A methionine lay in the middle of this site, its greasy side chain exposed on a helix between aromatic residues and patches of charge. It belonged to the target, a protein adenylyltransferase from Hyphomicrobiales, or possibly one domain of it. Every structure and binding outcome you will meet here was computed, not measured.

The target sequence was: MTFDPFGDFAVRGYLRNHAAQKDPAKIKDLEHDSFRANVGRALKYLSQSDMLTFDDVKAVHKTLFEDVYPWAGQDRSQNALEIHVTKGNVEFMFANHVGRGVEYALQQGNDVSSMRVRPGEVMGHLAYAHPFLDGNGRTIMTVHSELCRRAGFHID

The starting design, an 88-residue minibinder, was: SDEEELDELVREFRSLHFMVPVFFDDDITEEFLRRHLRVVAAEILRRIGRLSERAQREVLERLVRAFGADAVAEILGPEAVRRVRRRR

Structure prediction before any mutation:
């Protein structure tokens, strides 16, 4: 199995996937289907975990996307160390720092008193770390929703 | 302290304001993201609501000055902007 995170895939706007799909719109459909099918399992996994770690974040990404991506659950330090990742005008953490960035956010997120007053900052730190080649938003928000649940937040 | 709470609320809003362009691309789970962001935004509003009426106006004025009325309305709802403009 060959992984090419930013070669021809990056130029064409799609990543290596199990379906060998090249059309970005169809790849997005596959991601959407996989998220919808698996987010319940990811949330259950998180609810049963103790203090959340970077390994838990990677496990959520794998649960959400292993049906789509052979690299699901691998962070950028494992598969894209030399690639700079941006989204619009936002530059994310360098790949070799993503684990520390996520753990920094989780140190605060696992502390209920910190999470109660800083849920936005915890979310922002997770987003800035941007640990994966794709699927960060869904993964981070799934993890953050469990941190919020633990801290006692409720939707109106 | 009130000043510390105001500063913290501004930082929380700043984080949400940063998050919108990061997560508001064509992710097909946009409704899930919006619902969850509303949870965080609702907590900001709840904390604002515990402040004195003068402090509530002050924090909302800081947000509008720093990020613009459109961003405040998008994240906290249009009523937050109307509170800033309300007069006696």
């Amino acid at each position: 199995m060959t992984f090419d995170p930013f070669g021809d895939f990056a130029v064409r706007g799609y990543l290596r996937n199990h379906a060998a799909q090249k059309d970005p719109a169809k790849i997005k459909d596959l991601e959407h289907d996989s998220f919808r099918a698996n987010v319940g399992r990811a949330l259950k996994y998180l609810s049963q975990s103790d203090m959340l770690t970077f390994d838990d974040v990677k496990a959520v990404h794998k649960t959400l996307f292993e049906d789509v991506y052979p690299w699901a659950g691998q962070d950028r330090s494992q598969n894209a160390l030399e690639i700079h990742v941006t989204k619009g005008n936002v530059e994310f953490m360098f790949a070799n720092h993503v684990g520390r960035g996520v753990e920094y956010a989780l140190q605060q997120g696992n502390d209920v008193s910190s999470m109660r007053v800083r849920p936005g900052e915890v979310m922002g730190h997770l987003a800035y770390a941007h640990p994966f080649l794709d699927g960060n938003g869904r993964t981070i928000m799934t993890v953050h929703s469990e941190l919020c649940r633990r801290a006692g937040f409720h939707i109106d | 302290s009130d000043e510390e709470e105001l500063d913290e609320l501004v930082r929380e809003f700043r984080s949400l304001h940063f998050m919108v362009p990061v997560f508001f691309d064509d992710d097909i789970t946009e409704e899930f993201l919006r619902r969850h962001l509303r949870v965080v935004a609702a907590e900001i509003l709840r904390r604002i609501g515990r402040l004195s009426e003068r402090a509530q106006r002050e924090v909302l004025e800081r947000l509008v000055r720093a990020f613009g009325a459109d961003a405040v309305a998008e994240i906290l709802g249009p009523e937050a902007v109307r509170r800033v403009r309300r007069r006696r």

That methionine was the target's M141. The binder's first helix ran past target residues 117 to 127, while its second lay across M141 and reached toward I155. A script chose the substitutions, and each candidate was compared with the reference, the best design so far.

We began with D26S and E43M. The binder's D26 had grazed target K28, and E43 had rested against target F153. Taken together, the substitutions appeared binding-neutral in the prediction, and the starting design remained the reference. Serine made no lasting contact, while methionine still met F153, suggesting that this ring accepted either long side chain.

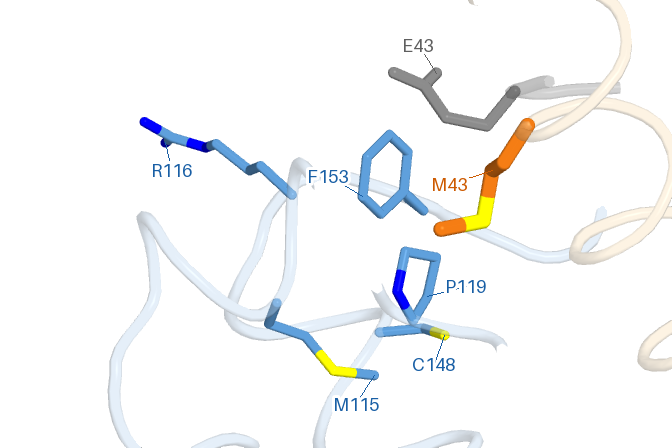
E43M near target P119, C148 and F153, with the old side chain gray, the new one orange and target residues blue. Only one of the repeated predictions is pictured each time, with dashes for its possible hydrogen bonds; a bond that most other predictions lack is treated as absent in the text.

Next came F23Y and V39Q. F23, on the first helix, had nestled against target A127, G137 and I140, and V39, on the second, against I155. Scoring the pair suggested essentially unchanged binding, so neither was kept. Tyrosine hydrogen-bonded to target H130 and the A127 backbone, and glutamine to the H154 backbone. Those bonds may only have repaid the hydrophobic contacts lost with I140 and I155.

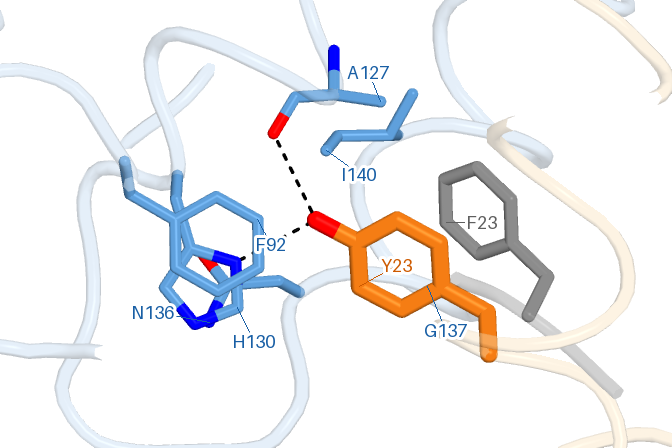
F23Y among target A127, H130, N136, G137 and I140.

E12Q came with R38I. The binder's E12 had lain along target R118, P119 and G120, hydrogen-bonding to the backbone of G120 and E121 despite the nearby E121 carboxylate; R38 had no steady partner. Modelled in complex, this candidate was seemingly a far weaker binder and was dropped. Glutamine kept the hydrogen bonds but left P119, and isoleucine found no partner. Backbone NH groups near a helix start favor a negative charge, so neutralizing E12 may have been costly, though R38I could have contributed.

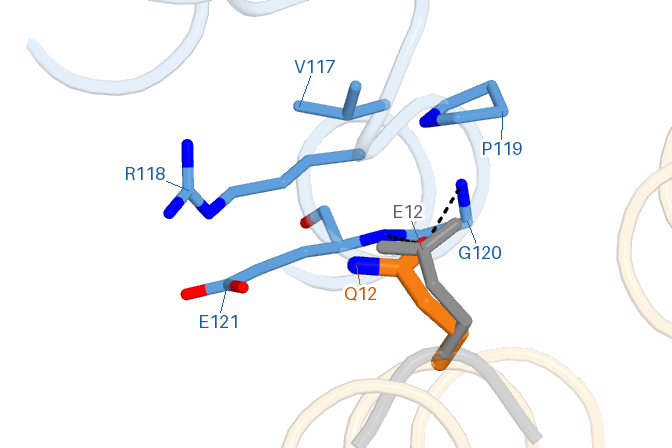
E12Q beside target R118, P119, G120 and E121.

We then looked at E12Y, D25E and L33I. Besides E12's backbone bonds, these affected D25's salt bridge to target K87 and L33's contact with target M141. The predicted call was greatly reduced binding, and the reference stood. No reliable pose emerged, so there were no new contacts to interpret. Tyrosine might have fitted the carboxylate's niche poorly, but any of the three could have been responsible.

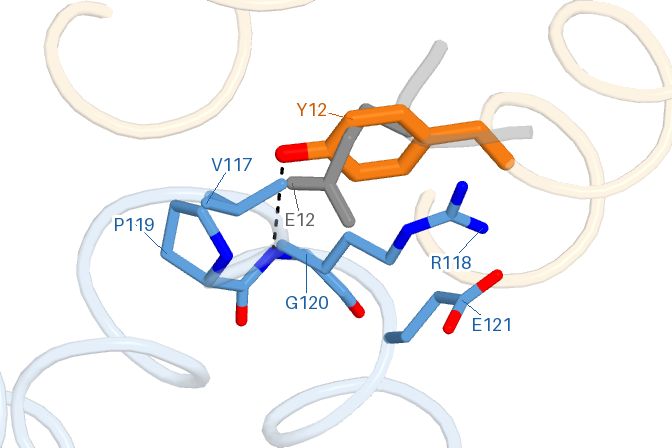
E12Y with target residues V117 through E121.

V22R was paired with I28V. The binder's V22 had touched target F92, while I28, in the loop between the contacting helices, had no regular partner. Together they appeared to leave predicted binding where it was, and were set aside. Arginine leaned on target V90 instead, and the new valine stayed unengaged. Arginine's hydrocarbon stem probably traded one modest contact for another.

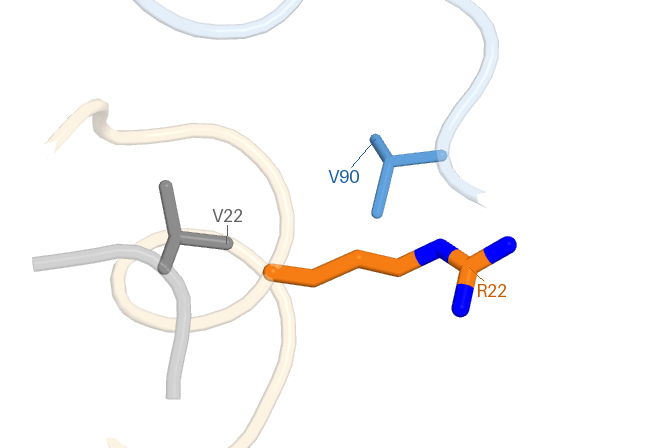
V22R beside target V90, with the old binder laid onto the new pose.

The following candidate carried E12D and E30D, shortening both the glutamate at the target's G120 backbone and a loop glutamate with no steady contact. Scoring it suggested better binding, and it became the reference. D12 preserved the glutamate's contacts, while D30 reached target F35 and formed a salt bridge with target R36. That bridge was a plausible source of the gain, although neither substitution was tested alone.

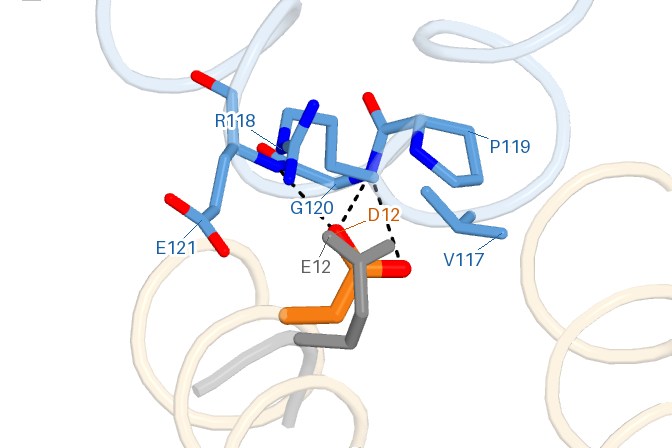
E12D alongside target R118, P119, G120 and E121.

On that background came D12F, F32M and L33Y. D12 had held the target backbone; on the second helix, F32 had met target F35, L43 and T142, and L33 had met F35, R138 and M141. The modelled candidate was seemingly a weaker binder and was not kept. The pose shifted: F12 lay against target P119 and F153 without the backbone bonds, M32 retained only F35, and Y33 merely brushed M141. Both helices had probably lost part of their footing.

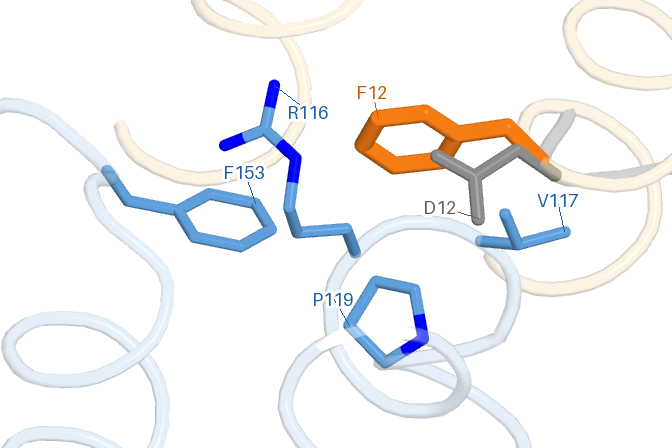
D12F near target P119 and F153, with the old binder laid onto the new pose.

We next examined R11Q and F32L. The binder's R11 had formed a salt bridge with target E121, and F32 had occupied the patch around target F35. The prediction was sharply reduced binding, so both were discarded. Glutamine only skimmed E121, and leucine only skimmed F35. Leucine may have lacked the reach and flat face of a ring, though the lost bridge clouded that reading.

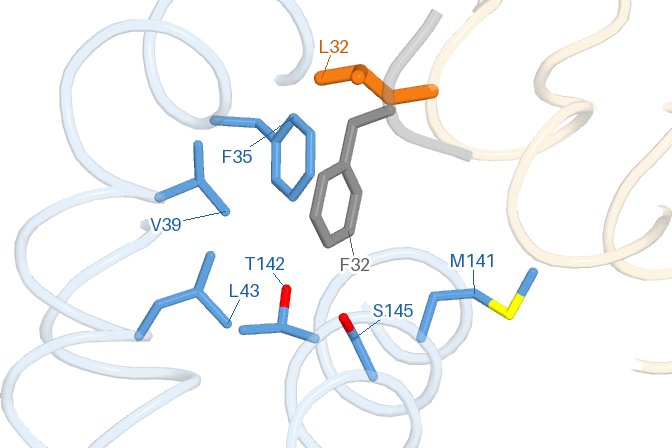
F32L facing target F35, V39, L43 and T142.

Then came E8Y and H36T. The binder's E8 had paired with target R118, and H36 had sat among target M141, H144, S145 and C148, hydrogen-bonding to H144. Taken together, these appeared to disfavor predicted binding strongly, and the reference held. Tyrosine touched R118 without the charge pairing, while threonine kept only M141 and S145. It was probably too short to reach H144 and C148.

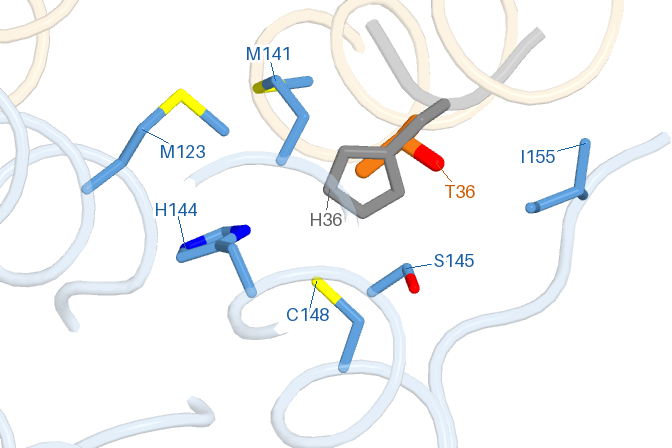
H36T amid target M141, H144, S145 and C148.

D12S and D26E altered the binder aspartate at the target's G120 and E121 backbone and another with no stable contact. Scoring them suggested much poorer binding, and neither went forward. Serine hardly reached those residues, E26 found no partner, and the binder's D25 lost its bridge to target K87. A small hydroxyl was apparently no replacement for the carboxylate.

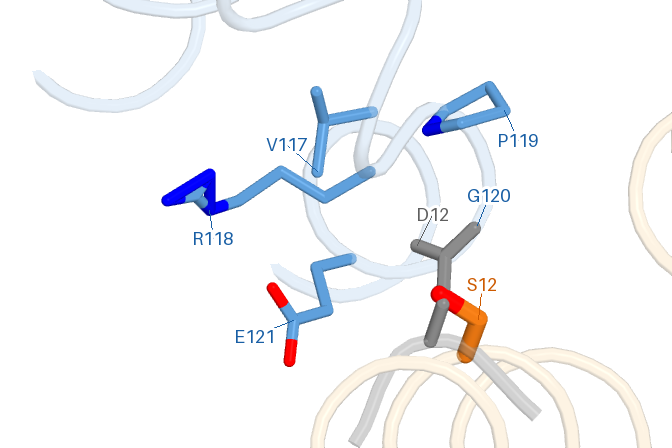
D12S next to target G120 and E121.

F32R, R38K and V40T all fell on the second helix. F32 had rested on target F35, L43 and T142, R38 had grazed I155, and V40 had lightly touched G120, M123, H144 and C148. As modelled, this was seemingly a much weaker binder, and we moved on without it. It gave no trustworthy pose. A positive charge in that largely hydrophobic F35 patch was one possible cause, but no contacts could confirm it.

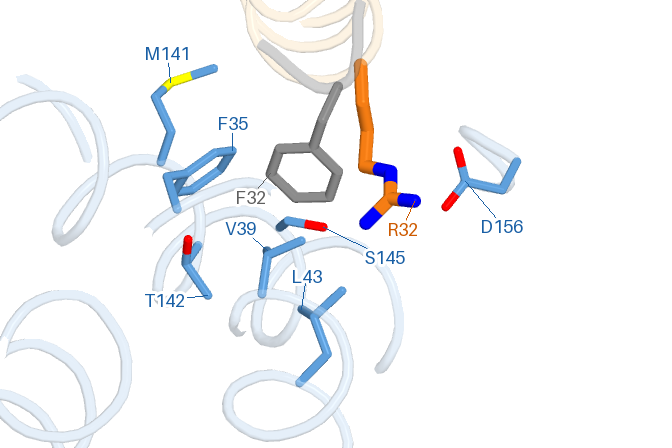
F32R with target F35, V39, L43 and T142.

We turned to L16M, V22Y and R46S. L16 had contacted target G120 and M123; V22 had touched K87, V90 and F92, its backbone bonding to K87; and R46 had hydrogen-bonded to the H154 backbone. The predicted call was a large loss of binding, leaving the reference in place. Methionine kept only G120, and serine lost contact. Tyrosine reached target H130 and G137, while the binder's F23 lost A127 and I140, hinting that the neighboring rings competed for space.

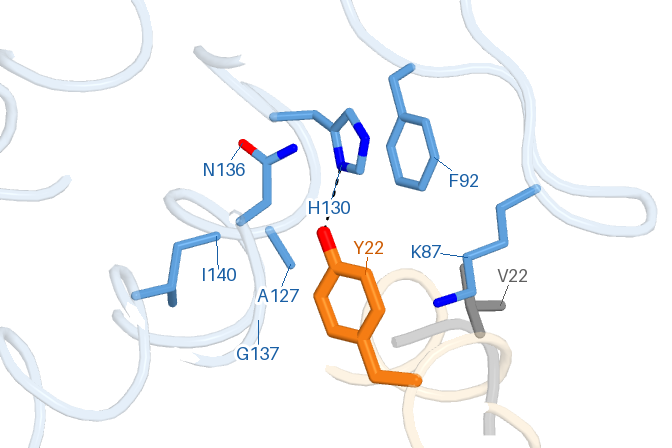
V22Y among target K87, A127, H130, N136 and G137.

Another candidate combined E8R, T29S and F32H. E8 had bridged to target R118, T29 had brushed target H32 and R36, and F32 had filled the F35 patch. As a set, they appeared neutral for predicted binding and were not adopted. Arginine settled against target V117, serine had no steady partner, and histidine stayed on F35. The E8 bridge thus looked dispensable, and histidine's flat ring may have preserved what methionine, leucine and arginine could not.

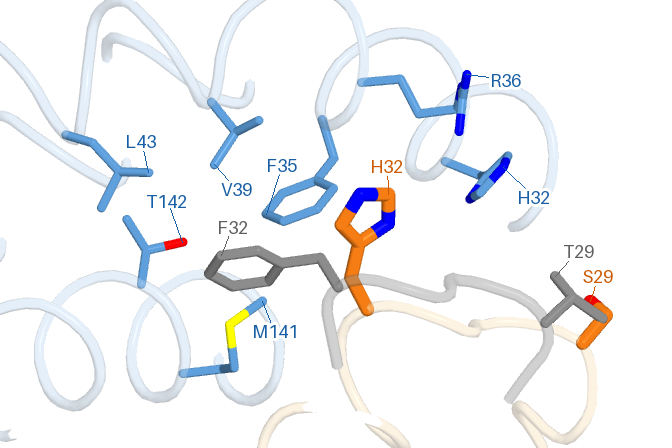
F32H and T29S near target H32, F35, R36 and L43.

H36A arrived with R47L. The binder's H36 had hydrogen-bonded to target H144 within the pocket beside M141, and R47 to the backbone of target V117. Scoring these suggested poorer binding, so the reference stayed. Alanine scarcely touched M141, and leucine rested against V117 without a hydrogen bond. As with threonine, a short residue at 36 probably left the pocket underfilled, though R47L might have shared the blame.

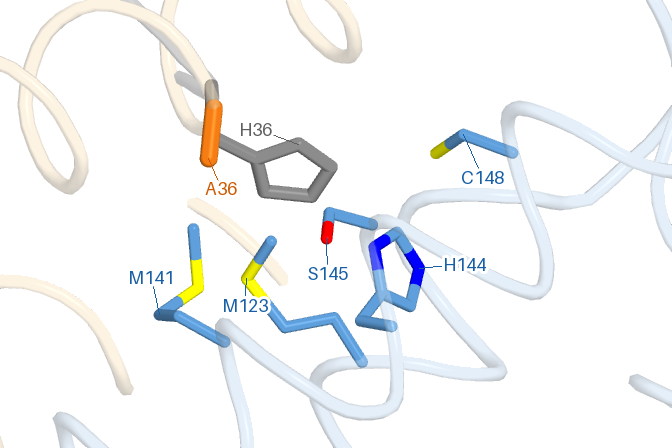
H36A opposite target M141, H144, S145 and C148.

V22Y was also combined with R35K and R46A. V22 had lain by target K87, V90 and F92, R35 had grazed I155, and R46 had held H154. This modelled complex seemingly bound more weakly and was passed over. Lysine gained a salt bridge to target D156, but alanine lost H154. Tyrosine again bonded to target H130, and the binder's F23 again lost A127 and I140. Because both V22Y candidates also removed R46, crowding could not be separated from that loss.

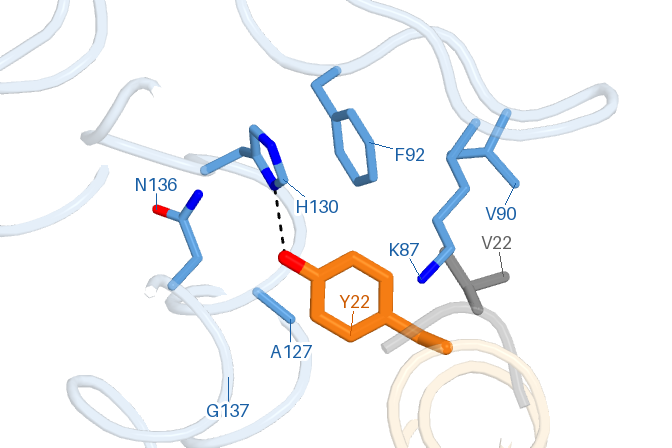
V22Y beside target K87, F92, H130 and G137.

We then considered M19A, P21W and A42Q. On the first helix, M19 had touched target A127 and P21 had no steady partner; on the second, A42 had skimmed target H154. The predicted call was greatly enhanced binding, and this became the reference. Tryptophan lay against target K87 and V90, its backbone bonding to K87. Glutamine met I155 and hydrogen-bonded to both the side chain and backbone of D156. Alanine touched M123, perhaps making room for the binder's F18 and V22, which now reached A127. Removing a helical proline might also have helped, but the credit belonged to the trio.

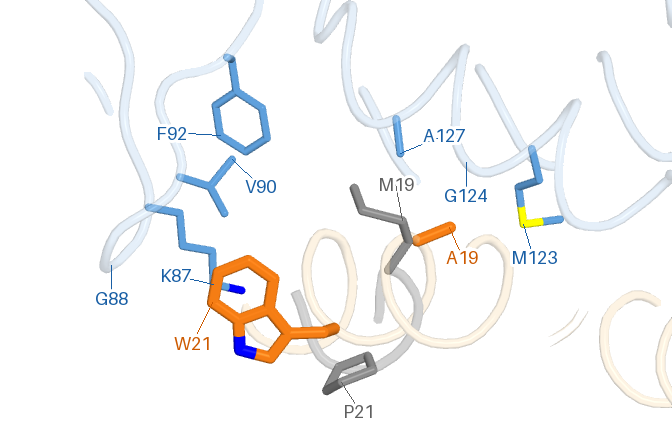
M19A and P21W with target K87, V90, M123 and A127.

S15G and R87G were tried against that reference. The binder's S15 had touched target E121, and R87, on its fifth helix, had no lasting target contact. Together they appeared binding-neutral in the model and were not retained. G15 lightly brushed target G120, E121 and G124, G87 made no steady contact, and the binder's R11 regained its bridge to E121. Neither original side chain seemed to contribute much.

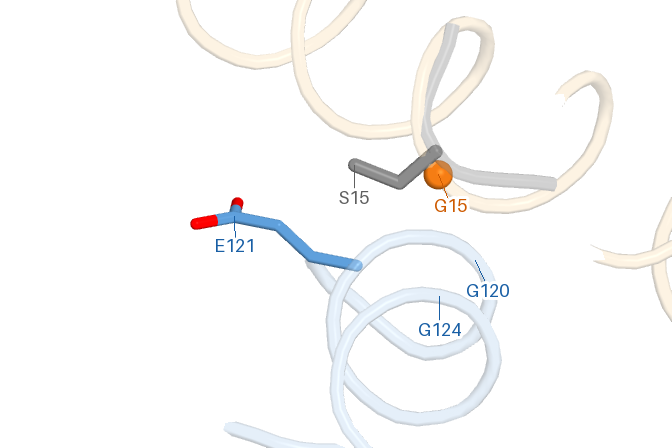
S15G beside target G120, E121 and G124.

The best design overall therefore carried E12D, M19A, P21W, E30D and A42Q. It was predicted to bind far better than the start, with a confidently modelled interface.

Its sequence was: SDEEELDELVRDFRSLHFAVWVFFDDDITDEFLRRHLRVVAQEILRRIGRLSERAQREVLERLVRAFGADAVAEILGPEAVRRVRRRR

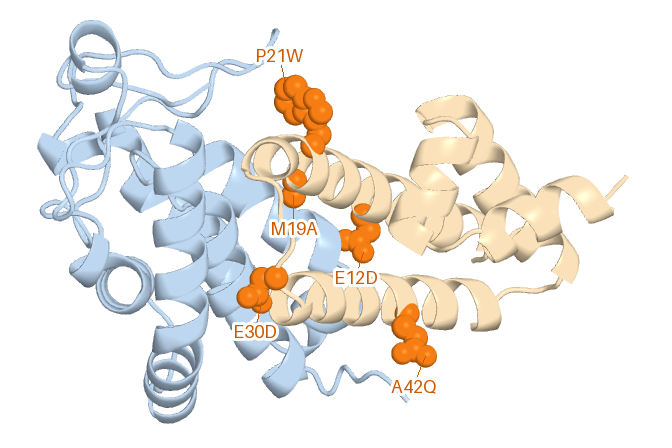
The whole final complex, with the target pale blue, the binder pale orange and side chains that differ from the start as orange spheres.

So what did this target want? Because substitutions always came in groups, the answers remained inferences. The predictions favored a carboxylate at binder position 12, against the backbone of target G120 and E121; a flat aromatic ring at 32, against target F35; and histidine at 36, reaching target H144. Between these, the binder's F23, L33 and L37 gave target M141 a hydrophobic cover.

Around that core, the predictions favored tryptophan at 21 by target K87 and V90, together with alanine at 19 and glutamine at 42 bonding to target D156. Aspartate at 30 accompanied a gain, although its bridge to target R36 did not persist in the final model. The arginines at 46 and 47, bonding to the target backbone, looked worth keeping, whereas the salt bridges from 8 and 11 seemed expendable.

What the predictions counseled against was an uncharged residue at 12, a nonaromatic one at 32, a short one at 36, and tyrosine at 22 combined with the loss of R46.